The binder covers a largely helical face of an LXG domain-containing protein from Holdemanella, where leucines and tyrosines lie among many charged and polar side chains.

Target: MNDIQQQLKTLNTTMEGKMNEILKNNPSVIEYNDLSKQVESLTSKIDSLKEVIENAKESKTYEIVTENAPKLKVYQDLLNELGTKKTKAYNALNKCLERENYTELNNWEQEYEAQRKAILKPLKQELIDTYKHIIDLNAQIKNLSNESSNDQSRILSKSYEAWRGNLAYGVDLLIEREDSSLMYLIKQKTEHTL

Starting antibody Fv: VH: EVQLQQSGAELVKPGASVKLSCTASGFKLTNYYIHWVKQRPEKGLEWIGRIRPSNGNTKYDPKFQDKATITADTSSNTAYLQLSSLTSEDTAVYYCAGQGRFPIKYWGQGTTLTVSS VL: DIQMTQSPASLSASVGETVTITCRASGNIYNRVAWYQQKQGKSPQLLVYNFATLRDGVPSRFSGSGSGTQYSLKINSLQPEDFGSYYCQHYGNLPWTFGGGTKLEIK

Here is the predicted structure of the unmutated complex.
Amino acid sequence: MNDIQQQLKTLNTTMEGKMNEILKNNPSVIEYNDLSKQVESLTSKIDSLKEVIENAKESKTYEIVTENAPKLKVYQDLLNELGTKKTKAYNALNKCLERENYTELNNWEQEYEAQRKAILKPLKQELIDTYKHIIDLNAQIKNLSNESSNDQSRILSKSYEAWRGNLAYGVDLLIEREDSSLMYLIKQKTEHTL
Amino acid sequence: EVQLQQSGAELVKPGASVKLSCTASGFKLTNYYIHWVKQRPEKGLEWIGRIRPSNGNTKYDPKFQDKATITADTSSNTAYLQLSSLTSEDTAVYYCAGQGRFPIKYWGQGTTLTVSS
Amino acid sequence: DIQMTQSPASLSASVGETVTITCRASGNIYNRVAWYQQKQGKSPQLLVYNFATLRDGVPSRFSGSGSGTQYSLKINSLQPEDFGSYYCQHYGNLPWTFGGGTKLEIK
Repeated sequence: MNDIQQQLKTLNTTMEGKMNEILKNNPSVIEYNDLSKQVESLTSKIDSLKEVIENAKESKTYEIVTENAPKLKVYQDLLNELGTKKTKAYNALNKCLERENYTELNNWEQEYEAQRKAILKPLKQELIDTYKHIIDLNAQIKNLSNESSNDQSRILSKSYEAWRGNLAYGVDLLIEREDSSLMYLIKQKTEHTL
Repeated sequence: EVQLQQSGAELVKPGASVKLSCTASGFKLTNYYIHWVKQRPEKGLEWIGRIRPSNGNTKYDPKFQDKATITADTSSNTAYLQLSSLTSEDTAVYYCAGQGRFPIKYWGQGTTLTVSS
Repeated sequence: DIQMTQSPASLSASVGETVTITCRASGNIYNRVAWYQQKQGKSPQLLVYNFATLRDGVPSRFSGSGSGTQYSLKINSLQPEDFGSYYCQHYGNLPWTFGGGTKLEIK
């Protein structure tokens, strides 16, 4: 169990590294990230400049206000332009990532699923073996219960022959109904997992 | 042409179970997630859950955890929704829907389920 | 679980008008918002995903916007084929949930 957990952790580290390489050189990812950094940097500059202007108003140093207010306007106009470009880049990135035949990304997904399946295979085999044991036990219980019910009916028939016509009974096996439902769910899970 | 074809309308009695089917053409189920969505006029669209057919992994809305079972058969390219212990609240149209990398992109035509005595 | 509160529930408008439908999420959904159109008797169809990205083939008169927990679908210059029901949906975390819907009717 701990060995399987460690293998999955190693797989995740390896596959994260491969994903980063795939995205690192994607032109749409590069453009979006670059614009995002520019917007973030400019927002910081605007916030700092607003504080400088507000502090200058509080201290009545109005020459600082008149010097810096035009700069604030220029930065705000630039932020609007960058914001539009960032939105366009975001939409282009989303379309690039949704392409059905994006071979590098599709190959990454297939490799991850294949390796995970191989790592989990021992546990899945153990589940299958357990399911086979459950089926075998259910069959044994059914056969023995039917034999016991038939024996009971034979004994009762001898004791009550004068009035007991067709009173041979099967016993409804509650375990059998539960086992049938459980076996159905286990079988569906096992077939889809394997 | 990508298509999800759902099974026909069902009329069932309370307490029964039903299994609805959704067969894909023009794509392999193993390349997608398959979702099931319930629609009643007064409740709008409700997400039931999804399956990843390539590995059988399922996720459910907690409201449907004990009501619904989603399965897939990759050899027949078909997904299934089983609903148990049916009541009148289960009367609805049920959609299957295909998801690639982002949200649901392809919708089946819907299956009408009516639960009536 | 995150709920999507969609408004208005119904909307009457004339051809050529501009309308806006809004959705509010009860928590952070990381801009994972989709908008669907459903004509009467038909399946839903995807219009917008990742809050602002139009599906191929969707007319440019449709646009999505928003951030945080507030998102909008805008339809400029309504056409006769735009009337029907609209649903928002988040896919930021599980479970996925839909907004209550907006029925857009001709005035």

Structures and outcomes here are all predictions, with no measured affinity behind them. Binder residues are marked heavy or light, and the rest are the target's. Numbering runs sequentially along each chain. Each round mutates the template, the best design so far.

Round 1. In CDR-L2, light A52 grazes N91, while light T53 hydrogen-bonds to N91 and N94 and rests against K95. Does light A52N/T53H make the binder stickier?

Result: No, it is predicted to be less sticky, and the template stays. No reliable pose emerges. Histidine may fit poorly where threonine's small hydroxyl serves two asparagines, though either mutation could be responsible.

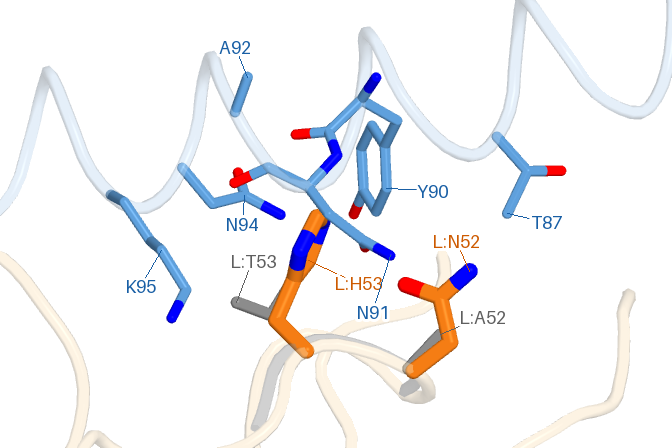
Light A52N/T53H laid onto the template's pose near N91, N94 and K95, with old side chains gray, new ones orange and target residues blue. Here and below, any dashes link polar atoms that lie close in one sampled model; some don't hold up in repeat predictions, and the text doesn't count them.

Round 2. Heavy Y32 hydrogen-bonds to E100. Light Y49, in the framework, lies against N94 and E98 and hydrogen-bonds to the latter. Is binding up, down or flat after heavy Y32L/light Y49H?

Result: Down, by prediction, so both are dropped. The pose is uncertain, but losing two hydroxyls that bond to glutamates is a plausible cost.

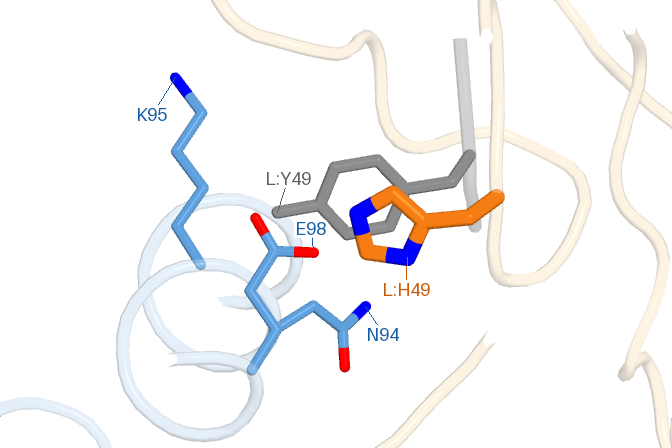
Light Y49H beside N94, K95 and E98.

Round 3. Heavy S54 hydrogen-bonds to E113. In CDR-H3, heavy R101 lies along L97 and L105, bonds to N106 and the L97 backbone, and forms a salt bridge with E109. Heavy F102 contacts N94, L97 and E98. What does heavy S54Y/R101Y/F102N do to binding?

Result: It greatly weakens predicted binding and is discarded. With no dependable pose and three contacting side chains replaced, the cause cannot be singled out.

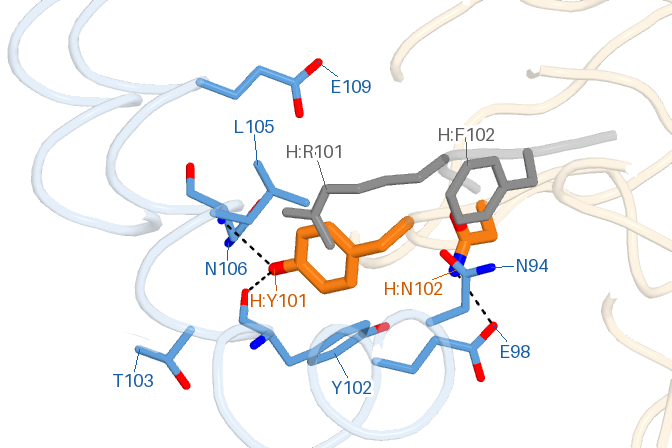
Heavy R101Y/F102N near N94, E98, L105 and E109.

Round 4. Heavy R101 bridges to E109, heavy K105 brushes E98 and E100, and light Y30 makes no lasting contact. Is heavy R101L/heavy K105A/light Y30D a stronger or weaker candidate?

Result: Much weaker, the prediction suggests, and the template stands. The binder cannot be placed reliably. Losing two positive charges and adding a negative one probably suits this glutamate-rich patch badly.

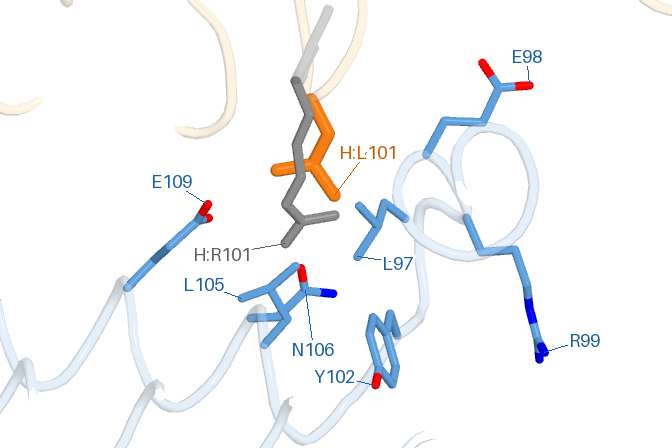
Heavy R101L laid onto the template's pose near L97, L105 and E109.

Round 5. Heavy R101 and heavy K105 still face those glutamates. Would heavy R101G/K105D help or hurt?

Result: It is predicted to hurt badly and is set aside. The pose is unresolved, but glycine offers no side chain for packing, and aspartate may repel E98 and E100.

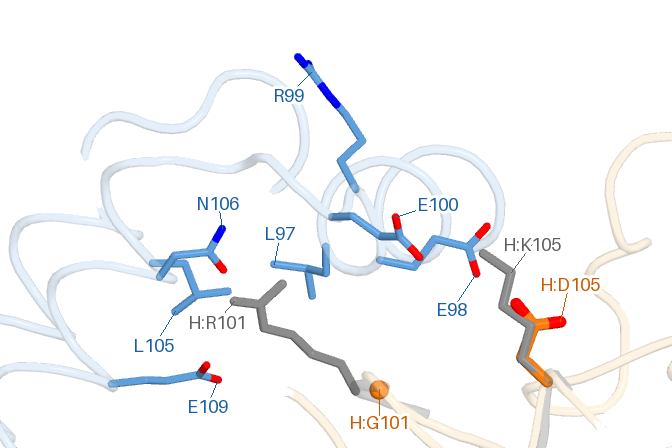
Heavy R101G/K105D laid onto the template's pose near E98, E100 and E109.

Round 6. The same two residues, near E109 and E98, are mutated with the light chain untouched. Does heavy R101L/K105A make the binder stickier?

Result: No, it is modelled as far less sticky, without a trustworthy pose, and is dropped. Round 4's decline therefore does not require light Y30D. Leaving E109 unpaired may matter, as may losing the lysine.

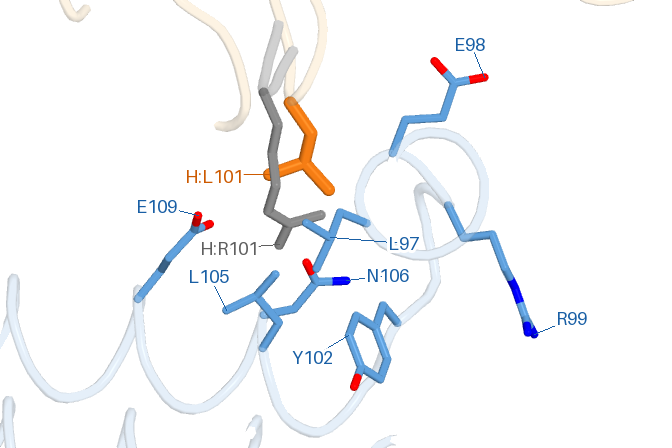
Heavy R101L laid onto the template's pose near L97, N106 and E109.

Round 7. In CDR-H1, neither heavy L29 nor heavy N31 holds a steady contact. Is binding up, down or flat after heavy L29F/N31D?

Result: Up, by prediction, and this becomes the template. The pose shifts. Heavy D31 hydrogen-bonds to Q110 and, through backbone, to R99, which it also lies against. Heavy F29 stays out of contact, so the aspartate is the likelier contributor.

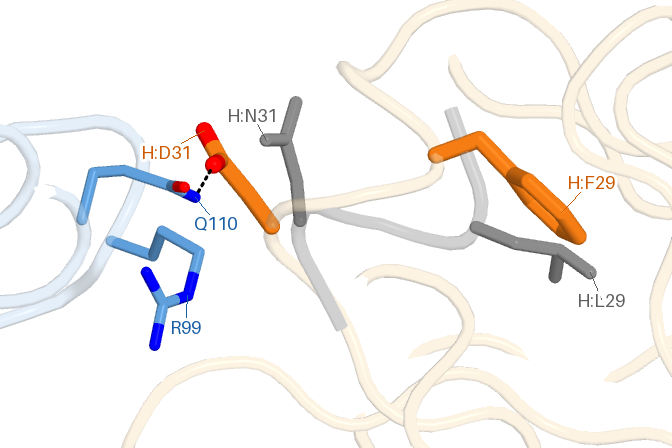
Heavy L29F/N31D with R99 and Q110.

Round 8. Light V33 has no regular target contact, and light A52 only skims N91. What does light V33L/A52S do to binding?

Result: It strengthens predicted binding, and both are kept. Light S52 bonds to N91 through side chain and backbone, while light L33 remains off the interface. A small hydroxyl seems well matched to that amide.

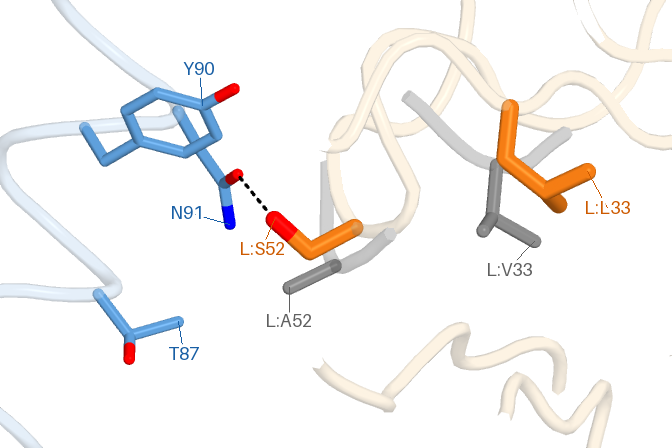
Light V33L/A52S near T87, Y90 and N91.

Round 9. Heavy N55 in CDR-H2 just reaches E113, and heavy P103 has no stable contact. Is heavy N55S/P103A a stronger or weaker candidate?

Result: Stronger, it seems from the prediction, and it becomes the template. Heavy S55 hydrogen-bonds to E113 and nestles against it and K117. Heavy Y33 also bonds to E113, while heavy R52 loses its salt bridge there. The shorter serine may fit more closely, though heavy A103 could act indirectly through loop shape.

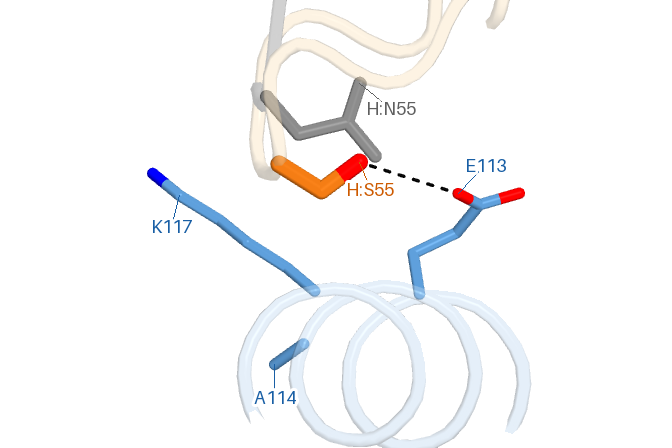
Heavy N55S beside E113, A114 and K117.

Round 10. Heavy S55 bonds to E113, and light S52 to N91. Would heavy S55K/light S52A help or hurt?

Result: It is expected to hurt greatly, so both serines stay. The pose moves, leaving these positions only backbone bonds, to K117 and N91. Besides the lost hydroxyls, a lysine near K117 may bring repulsion.

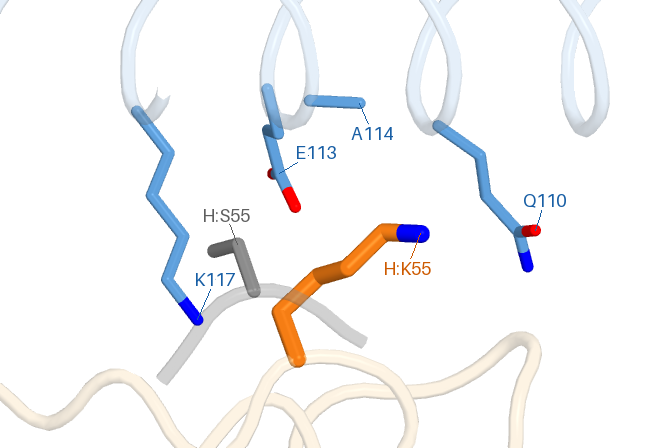
Heavy S55K near Q110, E113 and K117.

Round 11. The template's two serines still engage E113 and N91. Does heavy S55N/light S52A make the binder stickier?

Result: No, it is computed to be less sticky and is dropped. Heavy N55 makes only a backbone bond to K117, and light A52 hardly reaches N91. The decline is smaller than in round 10, suggesting that asparagine is tolerated better than lysine here.

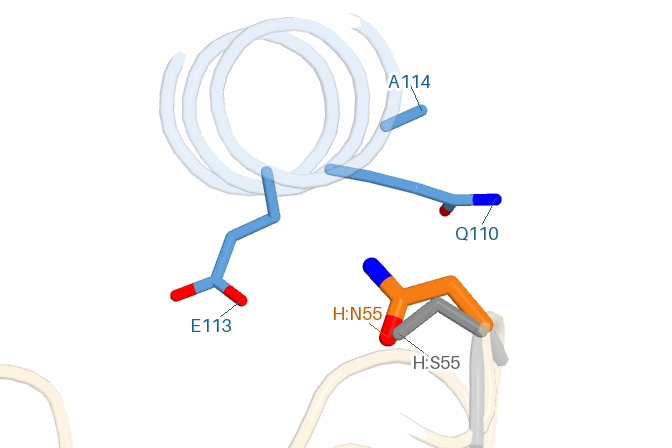
Heavy S55N near Q110, E113 and A114, with the old binder laid onto the new pose.

Round 12. Heavy Y32 now leans on R99. Light N50 sits against Y90 and N94, hydrogen-bonding to both, with Y90 through backbone. Is binding up, down or flat after heavy Y32M/light N50I?

Result: Down, by prediction, leaving the template unchanged. Heavy M32 loses contact, and light I50 keeps the packing without the bonds. Isoleucine may cover polar groups it cannot satisfy, though the lost tyrosine could also matter.

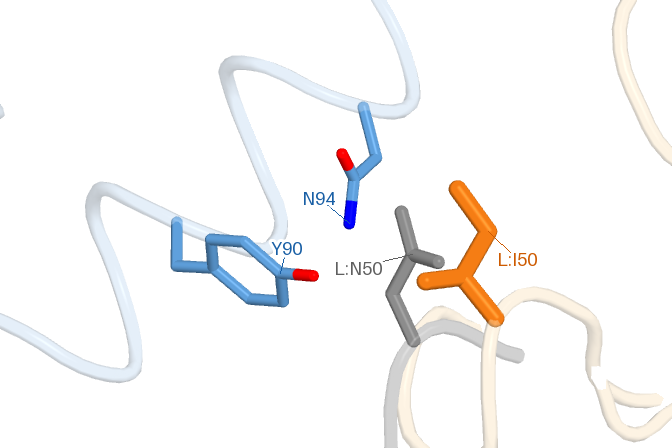
Light N50I beside Y90 and N94.

Round 13. Heavy F29 has no steady contact, and heavy Y33 bonds to E113. Heavy R101 retains its packing and its bridge to E109 but now lies near the like-charged R99. What does heavy F29L/Y33K/R101L do to binding?

Result: It strengthens predicted binding, and all three are kept. In a shifted pose, heavy K33 takes over the E109 salt bridge, and heavy R52 bonds to N106. Heavy L101 fits against L97, E98, Y102 and L105, while heavy L29 makes no contact. Unlike in rounds 4 and 6, E109 has a replacement partner and heavy K105 remains, which may let leucine suit this greasy patch.

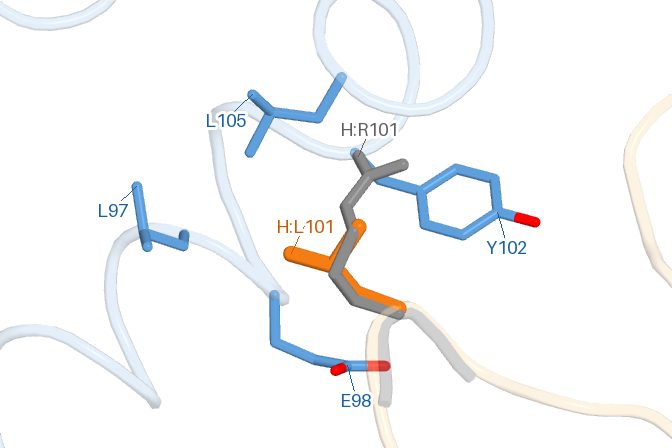
Heavy R101L among L97, E98, Y102 and L105, with the old binder laid onto the new pose.

Round 14. Heavy L101 occupies that patch, and light T53 bonds to N91 and N94 and touches K95. Is heavy L101K/light T53A a stronger or weaker candidate?

Result: Far weaker, the prediction suggests, so neither is kept. The pose shifts. Heavy K101 gains a bond to N106 but loses packing against L97 and Y102, and light A53 loses its side-chain hydrogen bonds. Both losses probably contribute.

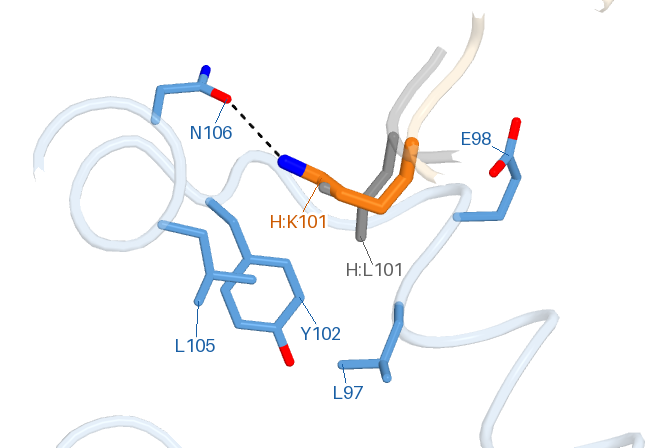
Heavy L101K near L97, Y102, L105 and N106.

The best design comes from round 13 and is predicted to bind far better than the start. It carries heavy N31D/Y33K/N55S/R101L/P103A and light V33L/A52S.

Final sequences: VH: EVQLQQSGAELVKPGASVKLSCTASGFKLTDYKIHWVKQRPEKGLEWIGRIRPSSGNTKYDPKFQDKATITADTSSNTAYLQLSSLTSEDTAVYYCAGQGLFAIKYWGQGTTLTVSS VL: DIQMTQSPASLSASVGETVTITCRASGNIYNRLAWYQQKQGKSPQLLVYNFSTLRDGVPSRFSGSGSGTQYSLKINSLQPEDFGSYYCQHYGNLPWTFGGGTKLEIK

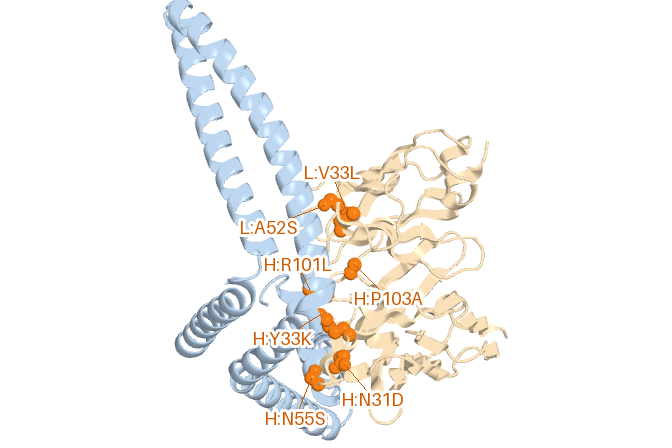
The final complex, with the target pale blue, the binder pale orange and side chains that differ from the start as orange spheres.

The predictions favor hydrophobic side chains at heavy L101 and F102, covering L97 and its neighbors, with heavy Y32 against Y102. Around them, positive charges meet the glutamates: heavy K33 at E109, heavy R52 at E109 and E113, and heavy K105 at E98. Small polar residues at light N50, S52 and T53 serve N91 and N94, flanked by aromatic light Y49 and F51. Heavy D31 and S55 arrive in improving rounds, though the final pose shows only backbone bonds for the first and no contact for the second.

The predictions disfavor leaving E109 unpaired, placing lysine at heavy 55, and stripping hydrogen-bonding groups from CDR-L2. Since mutations come in groups, these preferences remain inferences.